Student: The target is a peptidase inhibitor family I36 protein from Kibdelosporangium: MRRTAIKIASTFAVAGAMTAALQAPAAASQLPSGLNFWSGVLTGLSQNYAEVPAGCTQIPFGARSLSNQTPTDILLYQTGDCSGFAWTFPATELRNFNFDGKSFKAA

The starting design is an 83-residue minibinder: GSLIYKLYRLKVKDENGKIHSLPLPAESDESVEFKAETLKTIYGLELVSYDELDEEVSEDNPPIFIIRRDKKTGEYKVTYYLQ

How does it sit?

Tutor: Every structure here is computed, and every change in binding is a model's prediction, not a measurement. The binder's fifth strand pairs backbone to backbone with the target strand carrying Leu94 and Asn96. Binder Phe65 and the helix residue Leu39 cover a hydrophobic patch around target Leu42 and Leu94, while the third strand lies along the target's N-terminal segment.

Student: The first step changes leucine 47 to proline and isoleucine 67 to lysine. Leu47 rests on target Ala9, and Ile67 pairs with the backbone of target Leu94. Is binding tightened or loosened?

Tutor: Greatly loosened, the model predicts, and it cannot place the binder with confidence. Proline may disrupt its strand, and lysine brings charge near a hydrophobic patch. Either could be responsible.

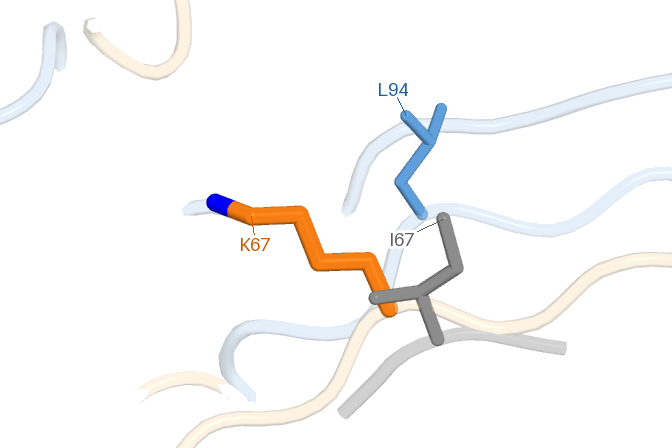
Isoleucine 67 to lysine beside target Leu94, with the old side chain gray, the new one orange and target residues blue. Throughout, dashed lines are the polar contacts of just the one model drawn; only those that persist from model to model count as bonds in the text.

Student: Next come glutamate 15 to lysine and phenylalanine 65 to tyrosine. Glu15 grazes target Leu31; Phe65 touches target Val41, Leu42 and Leu94 through Asn96. Is this variant predicted to bind less well than the best design so far?

Tutor: Yes, much weaker binding is predicted. Lys15 has no stable contact, and Tyr65 loses target Leu42 and a backbone hydrogen bond to Asn96. Its hydroxyl may fit poorly among hydrophobic neighbours.

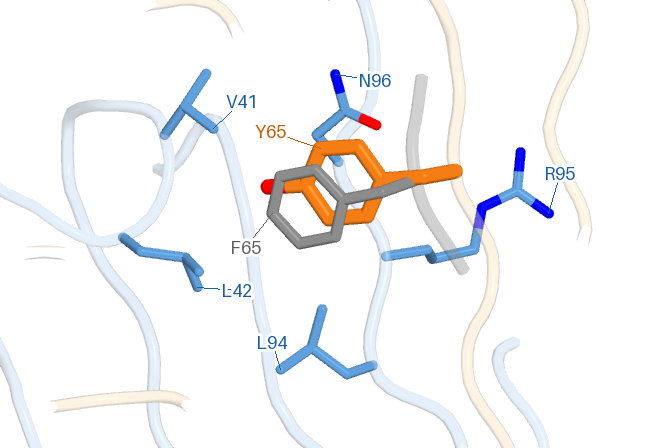
Phenylalanine 65 to tyrosine, with target Val41, Leu42, Leu94, Arg95 and Asn96.

Student: I'm tempted to skip arginine 9 to valine, leucine 47 to phenylalanine and phenylalanine 65 to tyrosine together. Arg9 lies near the like charge of target Arg2, Leu47 on target Ala9, and Phe65 on the patch. Would I miss a better binder?

Tutor: No, predicted binding declines sharply. Val9 removes the like-charge pairing and Phe47 adds target Lys7, but Tyr65 again loses target Leu42, this time with Arg95. Suspicion of the tyrosine grows.

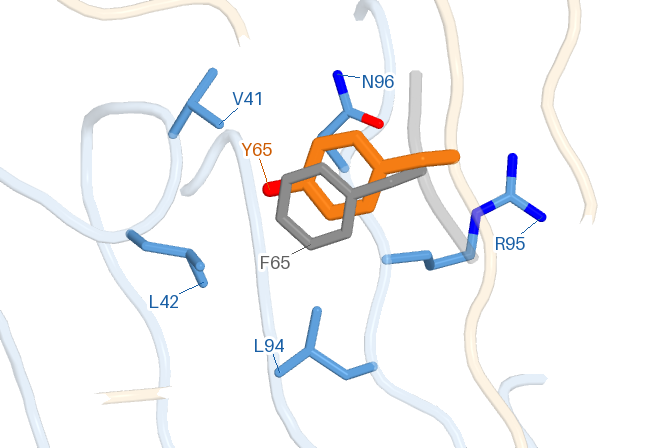
Phenylalanine 65 to tyrosine among target Val41, Leu42, Leu94, Arg95 and Asn96.

Student: Are lysine 35 to tyrosine and valine 48 to isoleucine bad news? Lys35 hydrogen-bonds to the backbone of target Val41 and lies against Leu42 and Thr43. Val48 pairs with target Ala9.

Tutor: Yes, very bad news for predicted binding. Ile48 keeps its pairing, but Tyr35 retains only target Leu42. A rigid ring probably cannot reach that backbone as flexible lysine does.

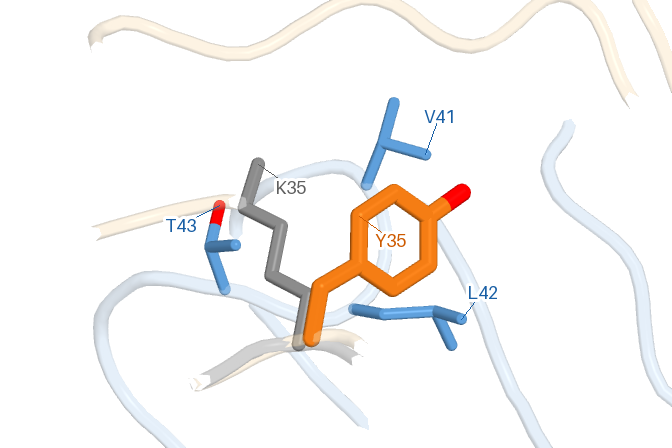
Lysine 35 to tyrosine, with target Val41, Leu42 and Thr43.

Student: Before I order lysine 35 to glutamine, glutamate 37 to arginine and arginine 69 to lysine, do they hurt? Lys35 holds that same target loop, and Glu37 has no regular partner. Arg69 touches target Leu31 and bonds through its backbone to target Thr92.

Tutor: Yes, binding is expected to suffer. Gln35 preserves lysine's contacts and Arg37 stays unengaged, while Lys69 only brushes target Thr92. That loosened strand end may contribute, though no edit is isolated.

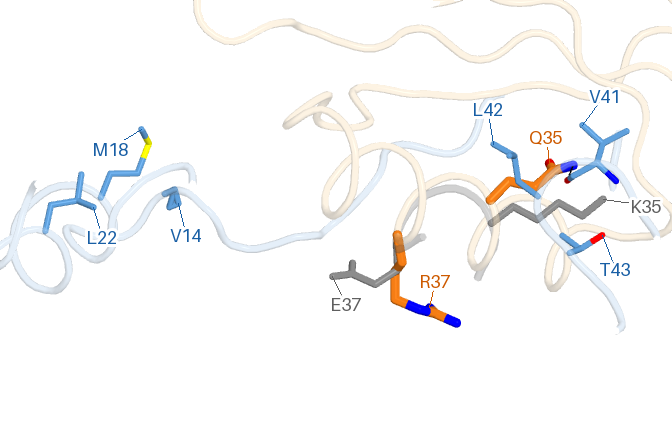
Lysine 35 to glutamine and glutamate 37 to arginine, with target residues including Val41, Leu42 and Thr43.

Student: With isoleucine 67 to valine alone, at the backbone pairing with target Leu94, is binding tightened or loosened?

Tutor: Seemingly neither, in the prediction. Val67 keeps the pairing and packs against target Leu94, while binder Leu39 loses that contact. Both isoleucine and valine are beta-branched and suit strands, which may explain the tolerance. The starting design stays.

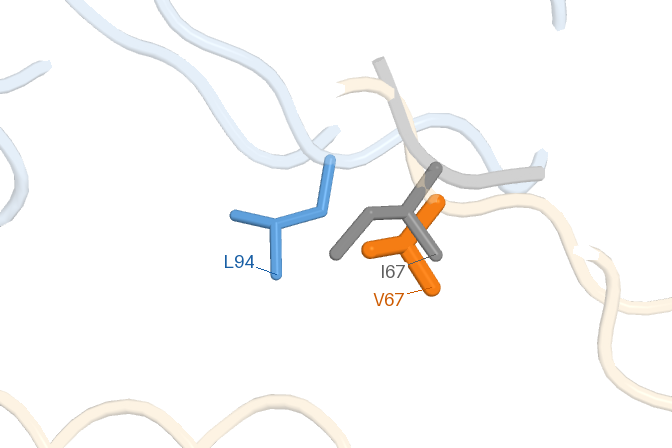
Isoleucine 67 to valine beside target Leu94.

Student: Take threonine 41 to tryptophan and arginine 69 to leucine. Thr41 skims target Pro32; Arg69 meets target Leu31 and Thr92. Is this variant expected to bind less well?

Tutor: Yes, weaker binding is predicted. Trp41 reaches target Ser33 and Asn36, and Leu69 keeps the backbone bond but loses target Leu31. The binder shifts, pulling its Leu39 off target Leu42 and its Ile42 off target Trp38. Tryptophan's bulk may displace the helix.

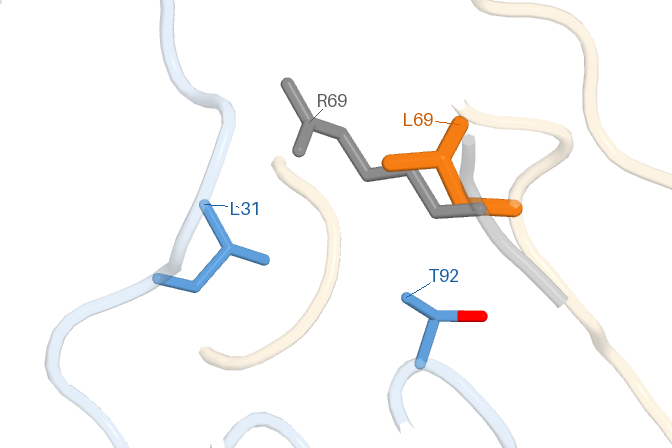
Arginine 69 to leucine, with target Leu31 and Thr92.

Student: Would dropping aspartate 29 to glutamate, isoleucine 66 to glycine and arginine 69 to asparagine cost me a better binder? Asp29 forms a salt bridge with target Lys7, Ile66 lies against target Glu93 and Arg95, and Arg69 bonds to target Thr92.

Tutor: No, modelled binding falls steeply. The salt bridge disappears, Gly66 and Asn69 hardly reach the target, and the pose moves. Glycine removes packing and probably makes the pairing strand too flexible, though all three edits could contribute.

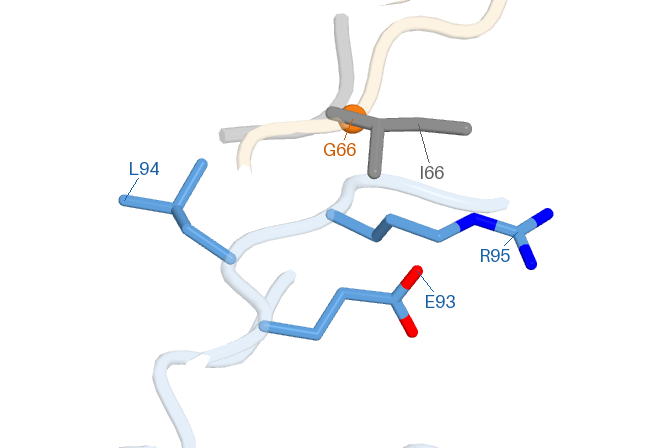
Isoleucine 66 to glycine, with target Glu93, Leu94 and Arg95.

Student: What about lysine 35 to asparagine, aspartate 51 to proline and phenylalanine 65 to tyrosine? Lys35 bonds to target Val41, Asp51 touches target Ile6, and Phe65 covers the patch. Bad news?

Tutor: Yes, a large predicted loss. Asn35 seems too short to hold the target loop, Pro51 loses contact, and in a shifted pose Tyr65 packs only against target Leu94, though it still bonds to Asn96. All three Tyr65 variants lose target Leu42, but each carries other edits.

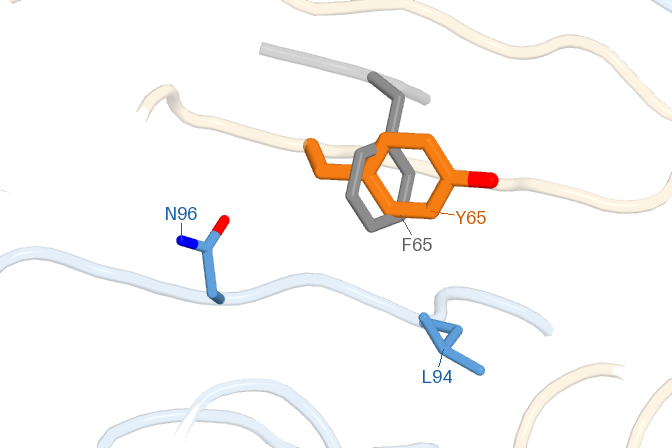
Phenylalanine 65 to tyrosine near target Leu94 and Asn96, with the old binder laid onto the new pose.

Student: Before ordering threonine 38 to phenylalanine and proline 62 to phenylalanine, should I expect harm? Thr38 rests on target Trp38, and Pro62 lightly touches target Asn96 and Asn98.

Tutor: Yes, predicted binding suffers. Yet Phe38 adds target Leu42, and Phe62 gains target Val41 and a backbone bond to Asn98. The contacts don't explain the decline; extra contact is no guarantee of improvement.

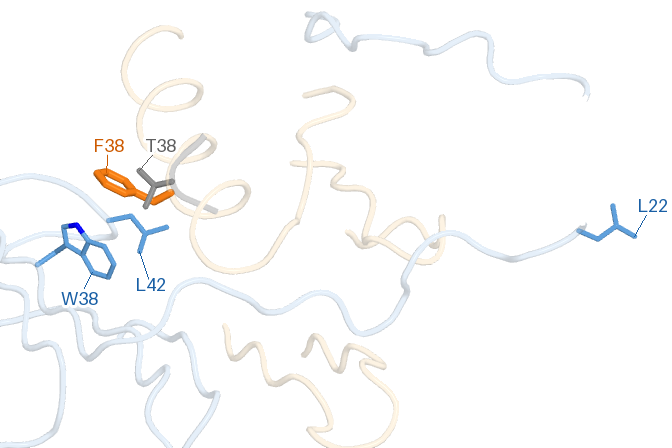
Threonine 38 to phenylalanine, with target Leu22, Trp38 and Leu42.

Student: Phe34 just grazes target Leu42 and Thr43. With phenylalanine 34 to methionine, is binding tightened or loosened?

Tutor: Tightened, by the look of the prediction, so this becomes the best design so far. Met34 has no lasting target contact, but binder Asp60 gains a salt bridge with target Arg64. The benefit seems indirect, perhaps from a more flexible side chain letting the binder settle.

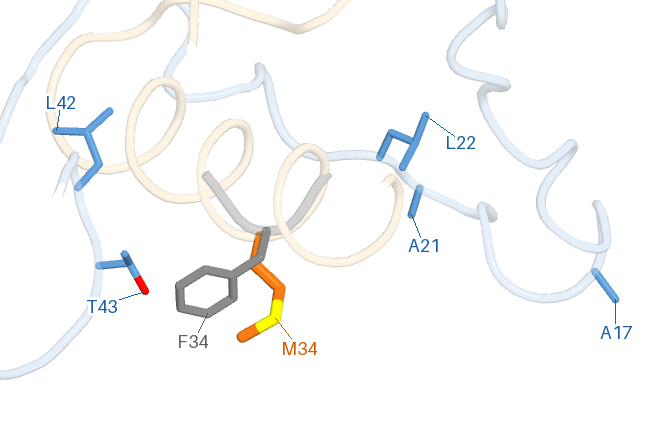
Phenylalanine 34 to methionine, with target residues including Leu42 and Thr43.

Student: Onto that go threonine 41 to glutamate, aspartate 51 to glutamate and glutamate 55 to glutamine. Thr41 skims target Pro32, Asp51 touches target Ile6, and Glu55 has no steady partner. Would predicted binding fall?

Tutor: No, comparable binding is expected, and the edits aren't kept. Glu41 only brushes target Leu31 and Pro32, and the other two make no stable contact. The packing against target Ile6 looks dispensable.

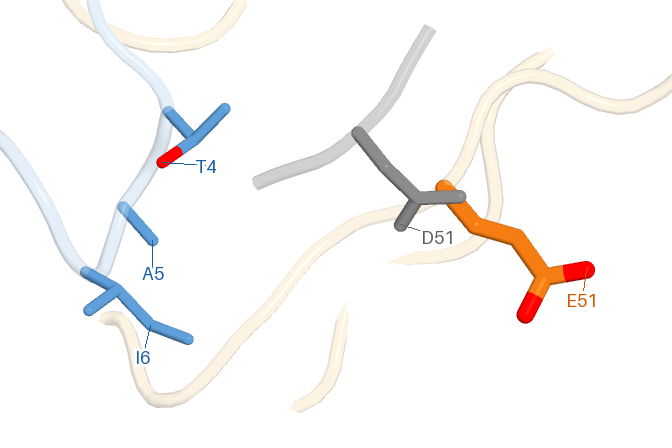
Aspartate 51 to glutamate, with target Thr4, Ala5 and Ile6.

Student: I'm tempted to drop tyrosine 43 to histidine with glutamate 52 to aspartate. Tyr43 touches target Gln69 and Leu94 and hydrogen-bonds to the backbone of Thr92. Glu52's backbone bonds to target Thr4. Would I miss a better binder?

Tutor: Yes, it is predicted to bind better, and both edits carry forward. His43 keeps the Thr92 bond and Leu94 packing but leaves Gln69, while Asp52 merely grazes target Arg3. Binder Ile67 now packs against target Leu94. A smaller ring that still hydrogen-bonds may fit more easily, though the credit can't be divided.

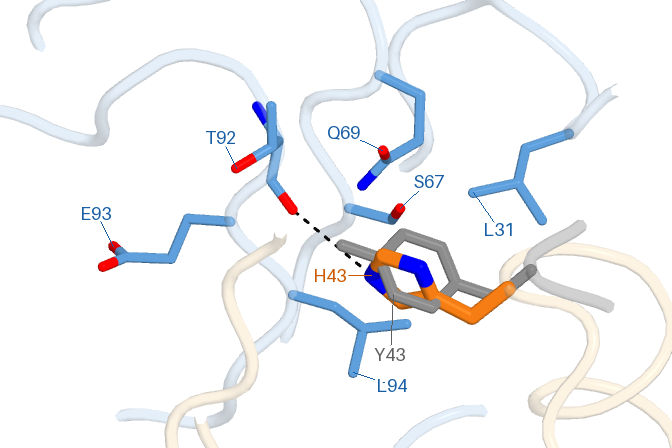
Tyrosine 43 to histidine, with target residues including Gln69, Thr92 and Leu94.

Student: Leu39 lies against target Leu42 and Leu94. Is leucine 39 to arginine bad news?

Tutor: Yes, binding is predicted to weaken greatly. Arg39 scarcely touches either leucine, and binder Lys35 and Thr38 lose hydrogen bonds to target Thr43 and Leu42. This single edit suggests the patch cannot accommodate a long, charged side chain there.

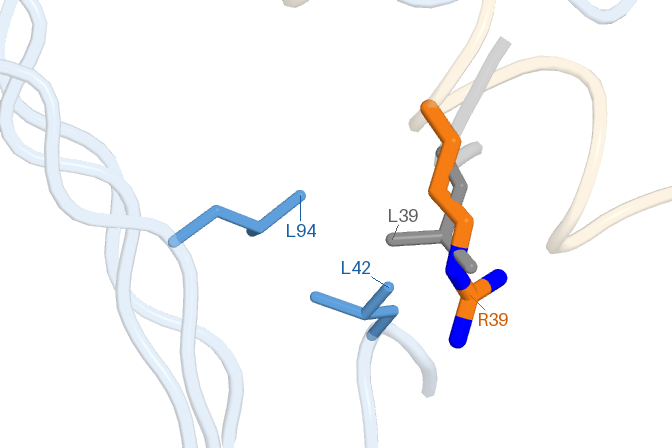
Leucine 39 to arginine, with target Leu42 and Leu94.

Student: Before I order leucine 39 to isoleucine, threonine 41 to alanine and tyrosine 50 to phenylalanine, do they hurt? Leu39 covers those two leucines, Thr41 skims target Pro32, and Tyr50 rests on target Lys7.

Tutor: No, they are predicted to help, and all three join the best design so far. Ile39 keeps both leucines, Ala41 brushes target Leu31, and binder Ile42 gains target Gln69 and Leu94. Phe50 and binder Asp29 both let go of target Lys7. Better helix packing may outweigh that loss, but no one edit earns the credit.

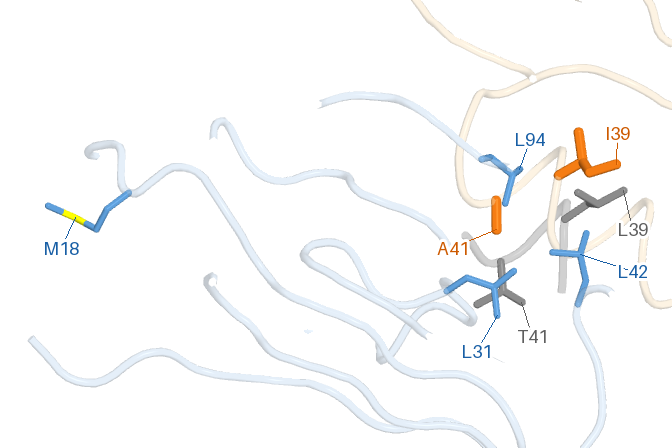
Leucine 39 to isoleucine and threonine 41 to alanine, with target Met18, Leu31, Leu42 and Leu94.

Student: Now glutamate 59 to glutamine and arginine 69 to histidine. Their backbones bond to target Arg64 and Thr92, respectively. Tightened or loosened?

Tutor: Neither, as modelled, so they aren't kept. Both bonds survive, and Gln59 also packs against target Arg64. Since the bonds come from the backbone, these side chains may have some freedom.

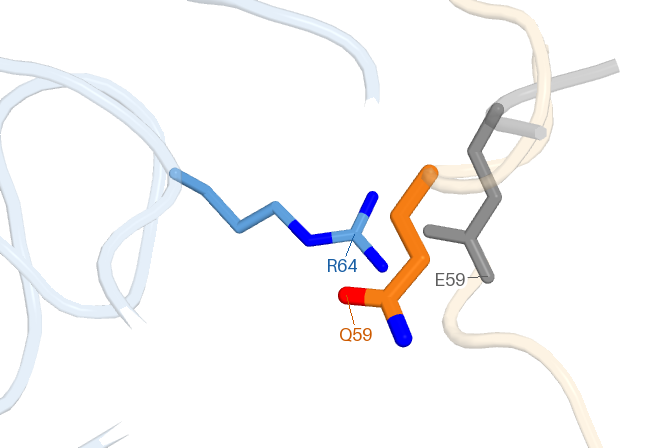
Glutamate 59 to glutamine beside target Arg64.

Student: Which design is best overall?

Tutor: The one with Met34, Ile39, Ala41, His43, Phe50 and Asp52, which has a confidently modelled interface and far better predicted binding than the start: GSLIYKLYRLKVKDENGKIHSLPLPAESDESVEMKAETIKAIHGLELVSFDDLDEEVSEDNPPIFIIRRDKKTGEYKVTYYLQ

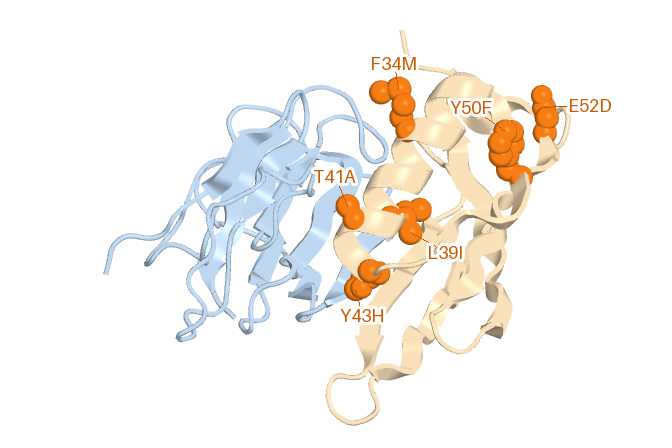
The final complex, with the target pale blue, the binder pale orange and side chains that differ from the start as orange spheres.

Student: So what does this target want from a binder?

Tutor: The predictions favor a strand paired with target Thr92 through Asn96, with isoleucine at binder position 66, isoleucine or valine at 67, and phenylalanine at 65 reaching target Val41 and Leu42. On the binder's helix, they favor aliphatic residues at 39 and 42 against target Leu94, a long hydrogen-bond donor at 35, histidine at 43 bonding to target Thr92, and methionine at 34. Binder Asp60 supplies a charge partner for target Arg64, while contacts with the target's N-terminal segment look expendable.

The predictions argue most directly against arginine at binder position 39. On evidence from combined edits, they also disfavor tyrosine at 65, tyrosine or asparagine at 35, lysine at 67, large aromatics at 38, 41 and 62, and proline or glycine within the contacting strands.